# Binding the acidic and greasy loops of ureidoglycolate hydrolase

This site on ureidoglycolate hydrolase from Burkholderiaceae poses a mixed chemical problem. Its loops set acidic side chains and exposed backbone beside leucines, so a binder must compensate polar groups for the water they lose while also covering nonpolar surface.

Target sequence: MEFLEPQHPLMPDPNASFLMLTPSPLTAEAFAPFGDVIAIANGQRRNHFKLAFESSSETGEPALWVSWPPQVAGDLIEVAKLERHPYAAQTFIPIREGRYLVVVCHAAADGSPDLSTLRALIAQADQAVTYRRNVWHHGLTVLDDRTRFAVVTTISGQHDDDTFFELETPVRVKLPAAGTAGAFNVEAR

Starting binder, a 65-residue minibinder: NIIEKIIKILKPIAKILKKIIIILMYLKKTGKSGYSPEELEKKIKEVRKPLQKVQLARLALKQMQ

The predicted pose of the binder on its target:
Amino acid sequence: MEFLEPQHPLMPDPNASFLMLTPSPLTAEAFAPFGDVIAIANGQRRNHFKLAFESSSETGEPALWVSWPPQVAGDLIEVAKLERHPYAAQTFIPIREGRYLVVVCHAAADGSPDLSTLRALIAQADQAVTYRRNVWHHGLTVLDDRTRFAVVTTISGQHDDDTFFELETPVRVKLPAAGTAGAFNVEAR
Amino acid sequence: NIIEKIIKILKPIAKILKKIIIILMYLKKTGKSGYSPEELEKKIKEVRKPLQKVQLARLALKQMQ
Repeated sequence: MEFLEPQHPLMPDPNASFLMLTPSPLTAEAFAPFGDVIAIANGQRRNHFKLAFESSSETGEPALWVSWPPQVAGDLIEVAKLERHPYAAQTFIPIREGRYLVVVCHAAADGSPDLSTLRALIAQADQAVTYRRNVWHHGLTVLDDRTRFAVVTTISGQHDDDTFFELETPVRVKLPAAGTAGAFNVEAR
Repeated sequence: NIIEKIIKILKPIAKILKKIIIILMYLKKTGKSGYSPEELEKKIKEVRKPLQKVQLARLALKQMQ
């Protein structure tokens, strides 16, 4: 049976259109439905971010680790799979220079992603993000030099701490060219 | 404009498809339909396909604005 390769002979038409997203800058306003943007606050010596430690698990254990996601070689990211964490918020703190891509969307009432709310956002190295519980997201993608992330969450120990969803049709994100911030700031002069 | 009109048409279509999924999930949870849980899950998946297409269409049109 498997030697017939029934899943191979009819490859998708390479001319099939895919939705292409152009990312916008990460701001607290754009991200507010999905979580917090943790950044240096003007005029404040200390800002508190309570969402980072929210958990529905009374027996959950705090966890911190360092993640080193790969930098992509091209200017196109394919979003084919999303994940979410039902029991705790999850925070990603960049610990080196470099921009990164954040892709998020809301869950619908049935728990599946509401793809009409999908956002692609470019974050700077001085911005960390916290995802609310149940926010669907794509793994972080490093756009510039190799940055690493400190990851903070609570691990519930439940078998479904990570939940995944495969998109029927991938969405693509067109990455900005290197130095895009400088290019977009030209009219400011 | 025409893009805004299409978005306004797609929104209630998405809402109807979501309601159908919620009803199917209720029937699966309660057993009130006479269908097996496996049959209802298959029906839910079949409604999710057009819902995803409508959601992606709405996303694409919003990006054109």

The binder's first helix faces target Ala109, Asp110 and Asp114, while its second runs past target Glu168, Leu115, Ser116, Leu19 and Leu21. All structures and outcomes here come from computation, and none has been measured. Each mutant carries replacements in the binder and is compared with the parent, the best design up to that point.

## Mutant 1

Is p.Ala14Lys/p.Met25Gln/p.Lys43Met predicted to be the better binder?

Prediction: No, it is predicted to be worse. In the parent, binder Met25 rests against target Asp110, while Ala14 and Lys43 have no steady partner. The mutant cannot be placed reliably, and these modest contacts do not explain the setback.

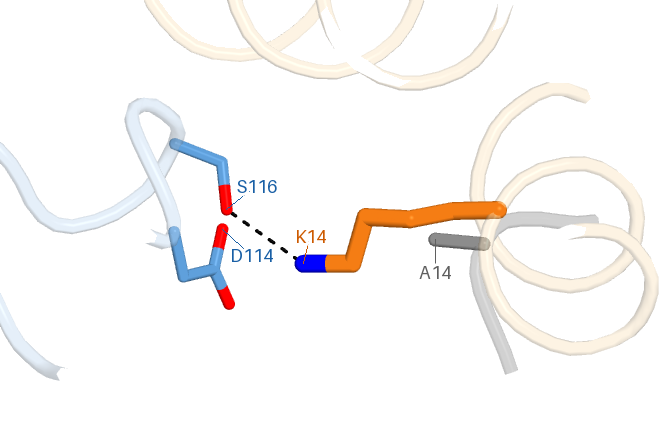
Binder p.Ala14Lys near target Asp114 and Ser116, with the old side chain gray, the new one orange and target residues blue. Throughout, dashed lines are the polar contacts of just the one model drawn; only those that persist from model to model count as bonds in the text.

## Mutant 2

Is p.Lys18Leu/p.Arg48Gly/p.Gln55Val/p.Lys62Glu neutral for binding?

Prediction: No, it is expected to be highly detrimental, and its placement is uncertain. Binder Lys18 and Arg48 form the parent's salt bridges to target Asp114 and Asp110, and Gln55 hydrogen-bonds to target Asp114 and the Leu115 backbone. The new side chains cannot supply those bonds, a plausible cause. Binder Lys62 only grazes target Ser116.

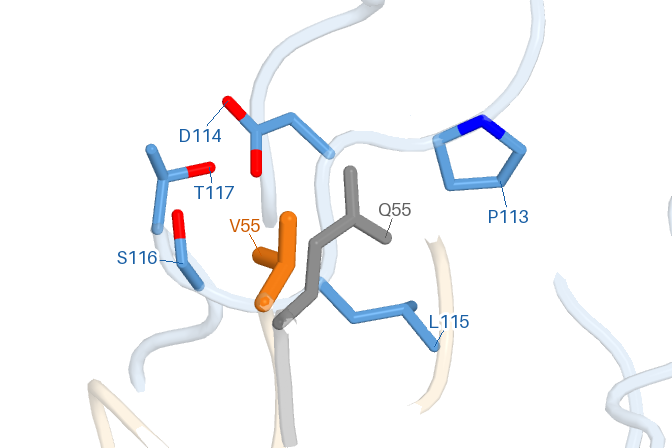
Binder p.Gln55Val, laid onto the parent's pose, near target Asp114, Leu115 and Ser116.

## Mutant 3

Would you expect p.Arg48Tyr/p.Gln52Lys/p.Gln55His/p.Ala60Tyr to loosen the binder's hold?

Prediction: Yes, the modelled hold loosens greatly, with no dependable pose. Tyrosine lacks the charge that binder Arg48 offers target Asp110. Binder Gln52 and Gln55 bond to the backbone of target Glu168 and Leu115, respectively, and lysine and histidine may not match that geometry. Position 60 also gains bulk beside target Leu19.

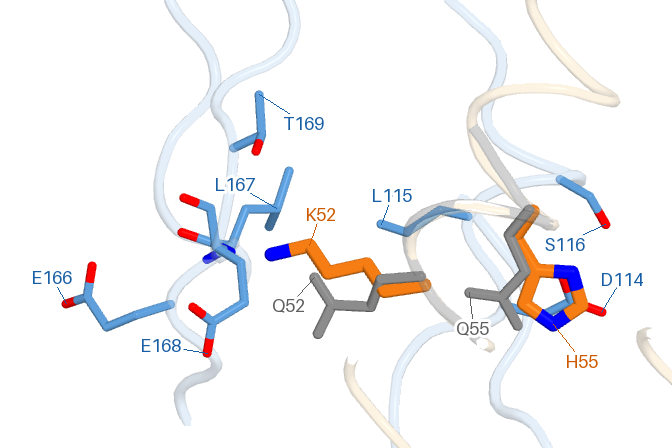
Binder p.Gln52Lys/p.Gln55His, laid onto the parent's pose, near target Leu115 and Glu168.

## Mutant 4

What does p.Ile22Leu/p.Leu59Phe/p.Ala60Ser/p.Gln63Thr do to target engagement?

Prediction: Engagement is probably far weaker, and the geometry is unresolved. Binder Leu59 nestles among target Leu19, Leu21, Ser116 and Leu118, where a rigid ring may be too large. The other replacements alter residues lying by target Ala109, Leu19 and Met20, so the blame cannot be assigned.

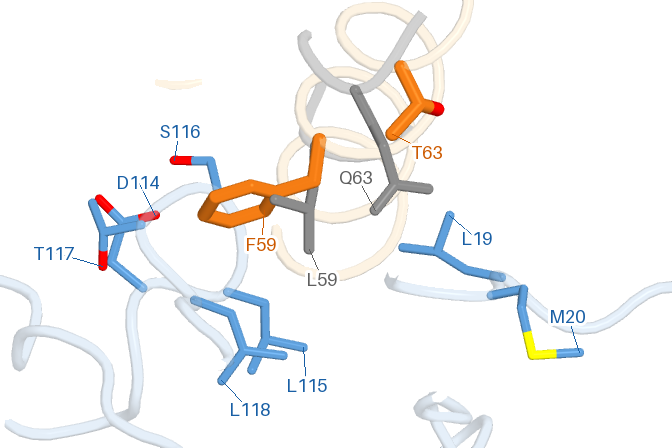
Binder p.Leu59Phe/p.Gln63Thr, laid onto the parent's pose, near target Leu19, Met20 and Leu118.

## Mutant 5

Will the target be bound less tightly after p.Arg58Asn/p.Leu59Phe/p.Gln63Ile?

Prediction: Yes, much less tightly in the model, which finds no convincing arrangement. Phenylalanine at binder position 59 again suggests crowding. However, the mutant also replaces the side chains that hydrogen-bond to target Ser116 (binder Arg58) and the Met20 backbone (binder Gln63).

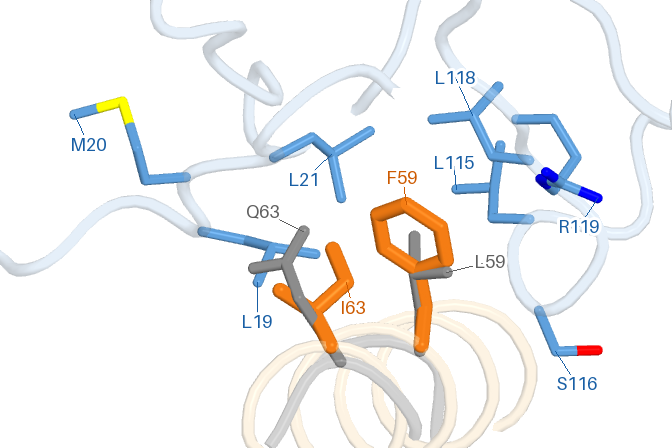
Binder p.Leu59Phe/p.Gln63Ile, laid onto the parent's pose, near target Leu19, Leu21 and Leu118.

## Mutant 6

Could p.Arg48Glu/p.Gln52Asn/p.Gln63Ser boost affinity?

Prediction: No, it likely reduces affinity sharply, and no trustworthy pose emerges. Glutamate at binder position 48 would repel target Asp110 where arginine attracts it. The shorter Asn52 and Ser63 may also fall short of the target backbone at Glu168 and Met20.

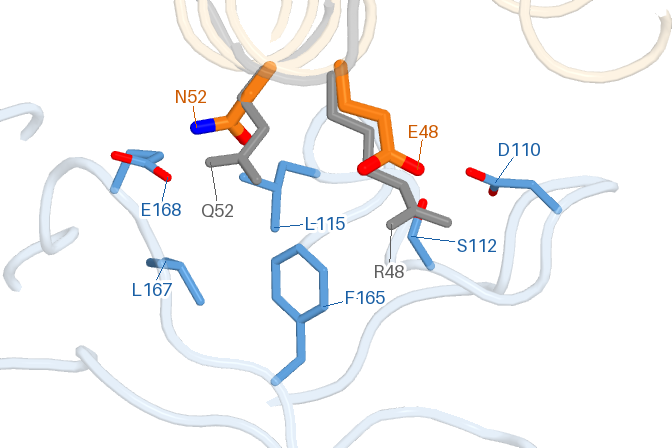
Binder p.Gln52Asn/p.Arg48Glu, laid onto the parent's pose, near target Asp110, Leu115 and Glu168.

## Mutant 7

Is p.Ile21Tyr/p.Arg48Glu/p.Gln63Lys predicted to bind better than the parent?

Prediction: No, it is predicted to be far worse, with its position on the target unclear. The charge reversal facing target Asp110 is again a suspect. Binder Tyr21 would add bulk beside that same aspartate, and Lys63 would bring charge toward target Leu21.

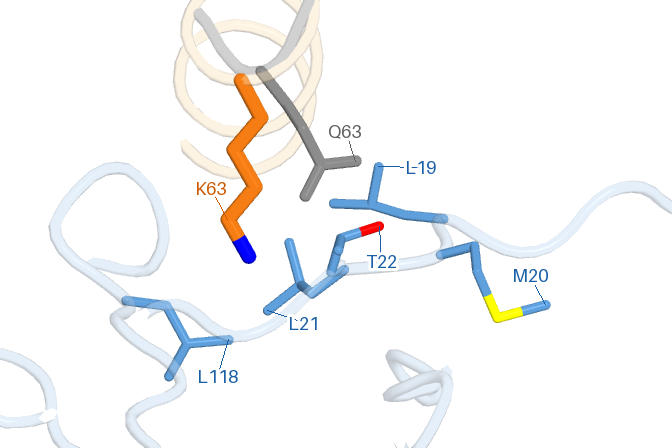
Binder p.Gln63Lys, laid onto the parent's pose, near target Met20, Leu21 and Thr22.

## Mutant 8

Is p.Lys49Glu/p.Gln52Asn/p.Leu59Arg a neutral change?

Prediction: No, the computed effect is strongly detrimental. Without a reliable pose, only the parent's contacts offer clues. Binder Glu49 would put an acid against target Glu168, Asn52 shortens the amide reaching that residue's backbone, and Arg59 would push a charge among the target's leucines.

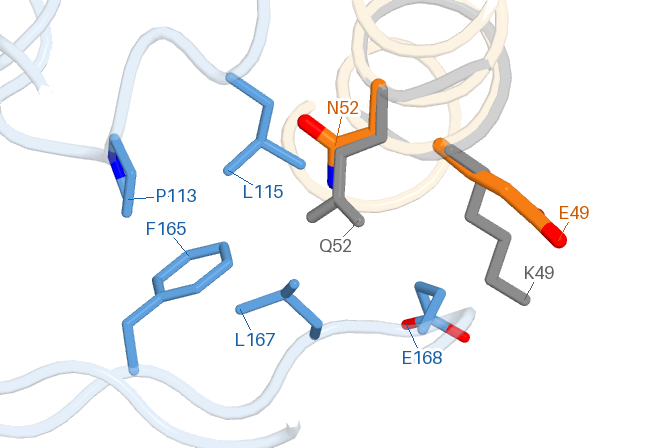
Binder p.Gln52Asn/p.Lys49Glu, laid onto the parent's pose, near target Leu115, Phe165 and Glu168.

## Mutant 9

Would you expect p.Ala14Lys/p.Lys18Glu/p.Ile21Val/p.Arg58Met to loosen the hold?

Prediction: No, the modelled hold tightens greatly, and this mutant becomes the parent. The salt bridge to target Asp114 moves from binder position 18 to Lys14, one helical turn away. Binder Glu18 lies against target Ala108 and Ala109, despite sitting near the like charge of Asp114. Val21 keeps the contact with target Asp110, and Met58 stays against target Ser116 without arginine's hydrogen bond.

Elsewhere, binder Gln55 gains a bond to the target Pro113 backbone and Ile22 reaches target Asp110, while Gln52 leaves target Phe165. The relocated bridge may seat the helices better, but Lys14 also appears in mutant 1, so it does not guarantee a gain.

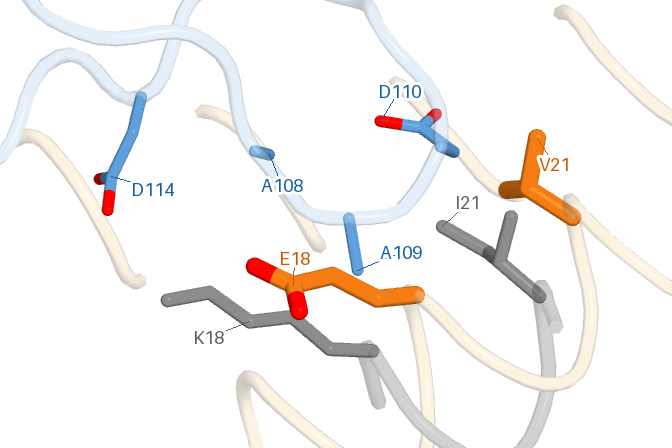
Binder p.Lys18Glu/p.Ile21Val near target Ala108, Ala109, Asp110 and Asp114.

## Mutant 10

How does p.Val21His/p.Ile22Tyr/p.Gln52Ala/p.Gln55Gly affect engagement?

Prediction: Engagement is probably far weaker. Binder Ala52 and Gly55 lose the glutamines' bonds to the target backbone and merely brush target Leu115. His21 gains a hydrogen bond to target Asp110, but binder Arg48 loses its salt bridge there, and Tyr22 gives up target Ala109. The new bond apparently cannot repay these losses.

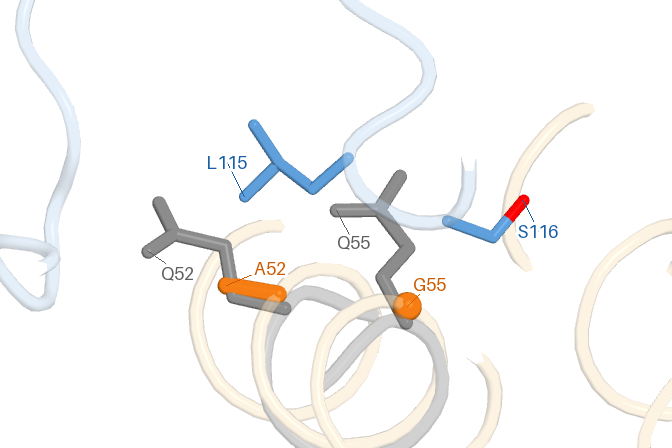
Binder p.Gln55Gly/p.Gln52Ala near target Leu115 and Ser116, with the parent laid onto the new pose.

## Mutant 11

Will the target be bound less tightly after p.Glu18Asp/p.Arg48Ser/p.Leu56Asn?

Prediction: Yes, binding is expected to be much looser. Binder Ser48 hydrogen-bonds to target Asp110 but lacks arginine's salt bridge and its contact with target Phe165. Asp18 stays near the like charge of target Asp114 while losing Ala108 and Ala109, and binder Asn56 trades target Leu115 for Leu19. Keeping a polar character seems a poor substitute for reach and charge.

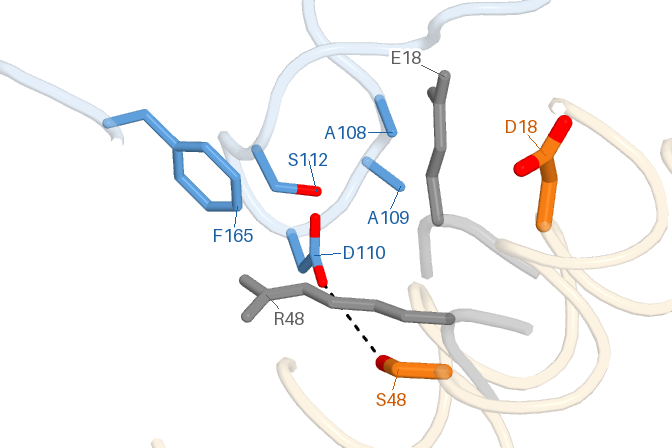
Binder p.Glu18Asp/p.Arg48Ser near target Ala108, Ala109, Asp110 and Phe165.

## Mutant 12

Could p.Lys49Arg/p.Ala60Val/p.Gln63Met boost affinity?

Prediction: No, affinity likely stays level, and the parent is kept. Binder Arg49, Val60 and Met63 preserve the contacts with target Glu168, Leu19 and Leu21, respectively. The hydrogen bond from binder position 63 to the target Met20 backbone disappears, suggesting that it is dispensable.

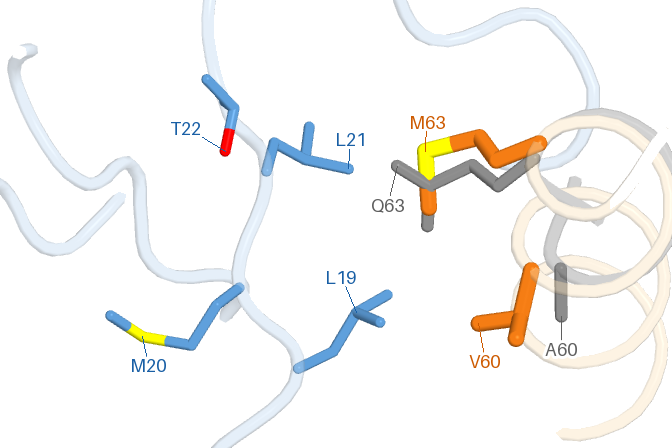
Binder p.Gln63Met/p.Ala60Val near target Leu19, Met20 and Leu21.

## Mutant 13

Is p.Ile22Val/p.Leu59Ala/p.Gln63Asn predicted to be the better binder?

Prediction: No, it is predicted to be comparable, so the parent stays. Binder Ala59 loses the target's leucines and retains only Ser116, while Val22 keeps target Asp110 but loses Ala109. New bonds from binder Asn63 to the target Thr22 backbone and from binder Lys49 to target Thr169 may compensate. Leucine at position 59 thus appears optional in this setting.

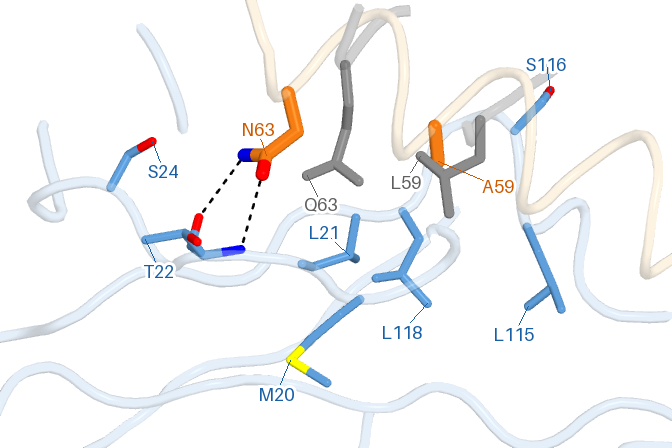
Binder p.Leu59Ala/p.Gln63Asn near target Leu21, Thr22, Ser116 and Leu118.

## Mutant 14

Is p.Ile7Leu/p.Ile16Asp/p.Met25Gln neutral for binding?

Prediction: No, it is expected to be beneficial, and it becomes the parent. Binder Met25 only skims target Asp110 in the previous parent, whereas the amide of Gln25 hydrogen-bonds to its backbone. Binder Ala60 slips off target Leu19. The new bond is a plausible source of the gain, although Leu7 and Asp16, which make no steady target contact, could act indirectly. Gln25 is also in mutant 1, so context seems to matter.

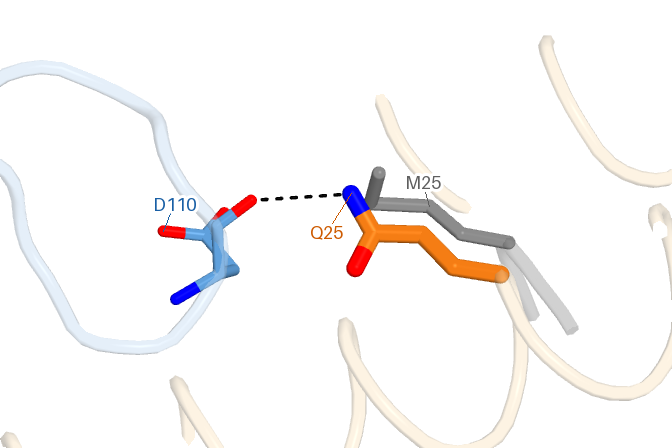
Binder p.Met25Gln beside target Asp110.

## Mutant 15

Would you expect p.Glu18Ser/p.Ile22Tyr/p.Gln25Asp/p.Met58Asn to loosen the hold?

Prediction: Yes, the computed hold is far looser. Binder Ser18 loses target Ala108 and Ala109, and Asp25 swaps the backbone bond for a glancing approach to the similarly charged target Asp110. Tyr22 and Asn58 keep their partners, but binder Gln55 and Lys62 lose bonds to the backbone of target Pro113 and Ser116. The damage is probably cumulative.

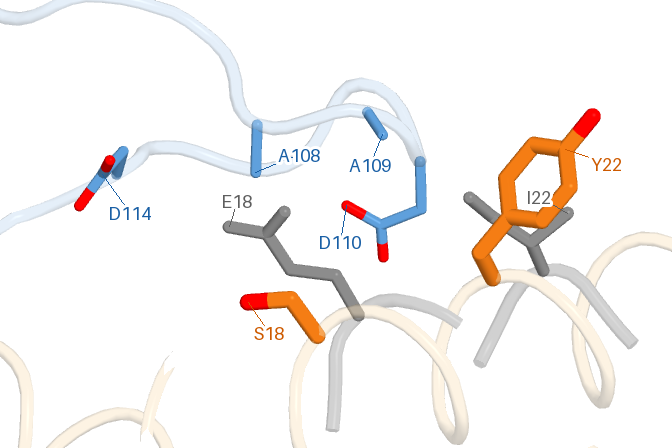
Binder p.Ile22Tyr/p.Glu18Ser near target Ala108, Ala109, Asp110 and Asp114.

## Mutant 16

What follows from p.Ile22Leu/p.Arg48Phe/p.Leu59Asp for engagement?

Prediction: Engagement is probably far weaker, and the binder cannot be positioned with confidence. Binder Phe48 cannot form a salt bridge with target Asp110, and Asp59 would set a carboxylate among the target's leucines at a likely cost in lost hydration. Leu22 reshapes the side chain facing target Ala109 and Asp110, to unknown effect.

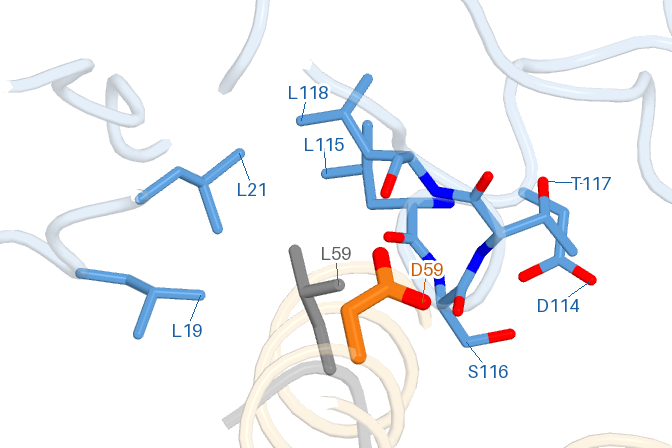
Binder p.Leu59Asp, laid onto the parent's pose, near target Leu19, Leu21 and Leu118.

## Mutant 17

Will the target be bound less tightly after p.Lys14Leu/p.Gln25Asn/p.Leu59Gln/p.Lys62Arg?

Prediction: Yes, far less tightly in the model. Binder Leu14 loses the bridge to target Asp114, the shorter Asn25 misses the target Asp110 backbone, and Glu18 leaves target Ala108 and Ala109. Binder Gln59 gives up target Leu19 and Leu21 but bonds to the Leu118 backbone, while Arg62 adds a bond to target Ser116. Those gains seem unable to offset the first helix's losses.

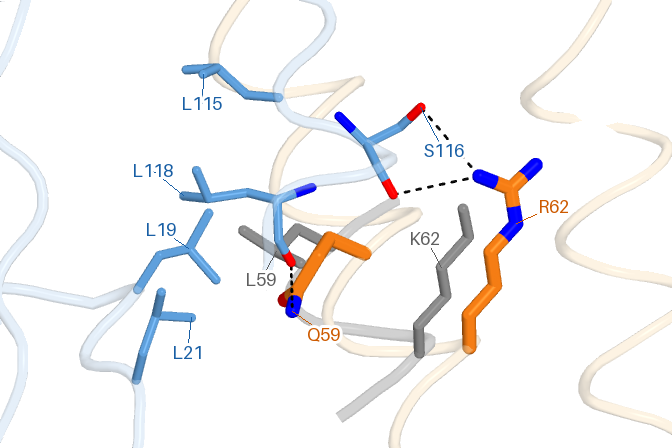
Binder p.Leu59Gln/p.Lys62Arg near target Leu19, Leu21, Ser116 and Leu118.

## Mutant 18

Could p.Lys14Leu/p.Glu18Ile/p.Gln52Glu boost affinity?

Prediction: No, it likely reduces affinity greatly, and the pose is in doubt. Neither binder position 14 nor 18 can now pair with target Asp114. Binder Glu52 has glutamine's shape but no side-chain hydrogen-bond donor, and it would bring negative charge toward target Glu168.

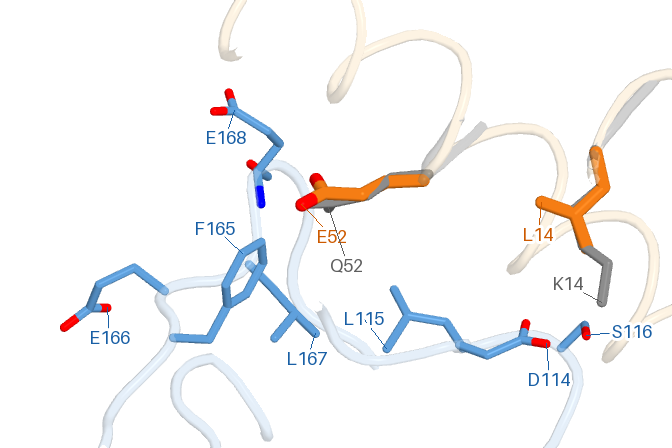
Binder p.Gln52Glu/p.Lys14Leu, laid onto the parent's pose, near target Asp114, Leu115 and Glu168.

## What the target wants

The best design is mutant 14, which has a confidently modelled interface and is predicted to bind far better than the start. It carries p.Ile7Leu/p.Ala14Lys/p.Ile16Asp/p.Lys18Glu/p.Ile21Val/p.Met25Gln/p.Arg58Met.

Final sequence: NIIEKILKILKPIKKDLEKIVIILQYLKKTGKSGYSPEELEKKIKEVRKPLQKVQLAMLALKQMQ

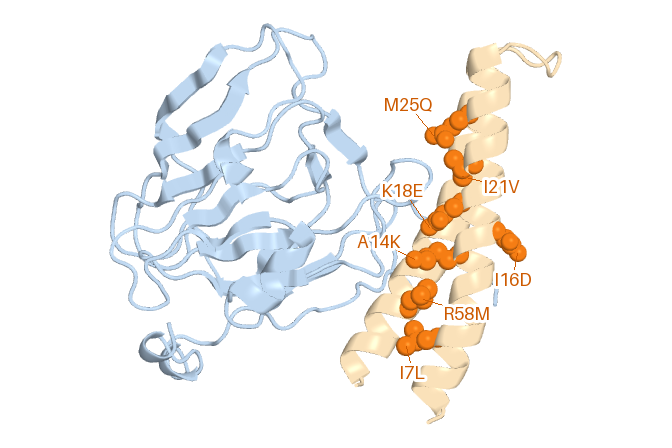
The whole final complex, with the target pale blue, the binder pale orange and side chains that differ from the start as orange spheres.

Because replacements always come in groups, each positional preference is an inference. The predictions favor long, positive side chains facing the target's aspartates: binder Lys14 for Asp114 and Arg48 for Asp110. They also favor glutamines at binder positions 25, 52 and 55, long enough to reach the target backbone at Asp110, Glu168 and Pro113/Leu115, respectively. Every mutant that replaces Arg48, Gln52 or Gln55 fares far worse in the models.

Around these anchors, the predictions favor aliphatic side chains at binder positions 21 and 22 against target Asp110, Glu18 along target Ala108 and Ala109, Leu56 on target Leu115, and Met58 and Lys62 by target Ser116. Binder position 59 accommodates leucine or alanine, position 49 lysine or arginine, and position 63 glutamine, methionine or asparagine.

The predictions disfavor shortening the anchoring glutamines, placing acids at binder positions 25, 48, 49 or 52, and putting aromatic, charged or amide side chains at position 59 among the target's leucines.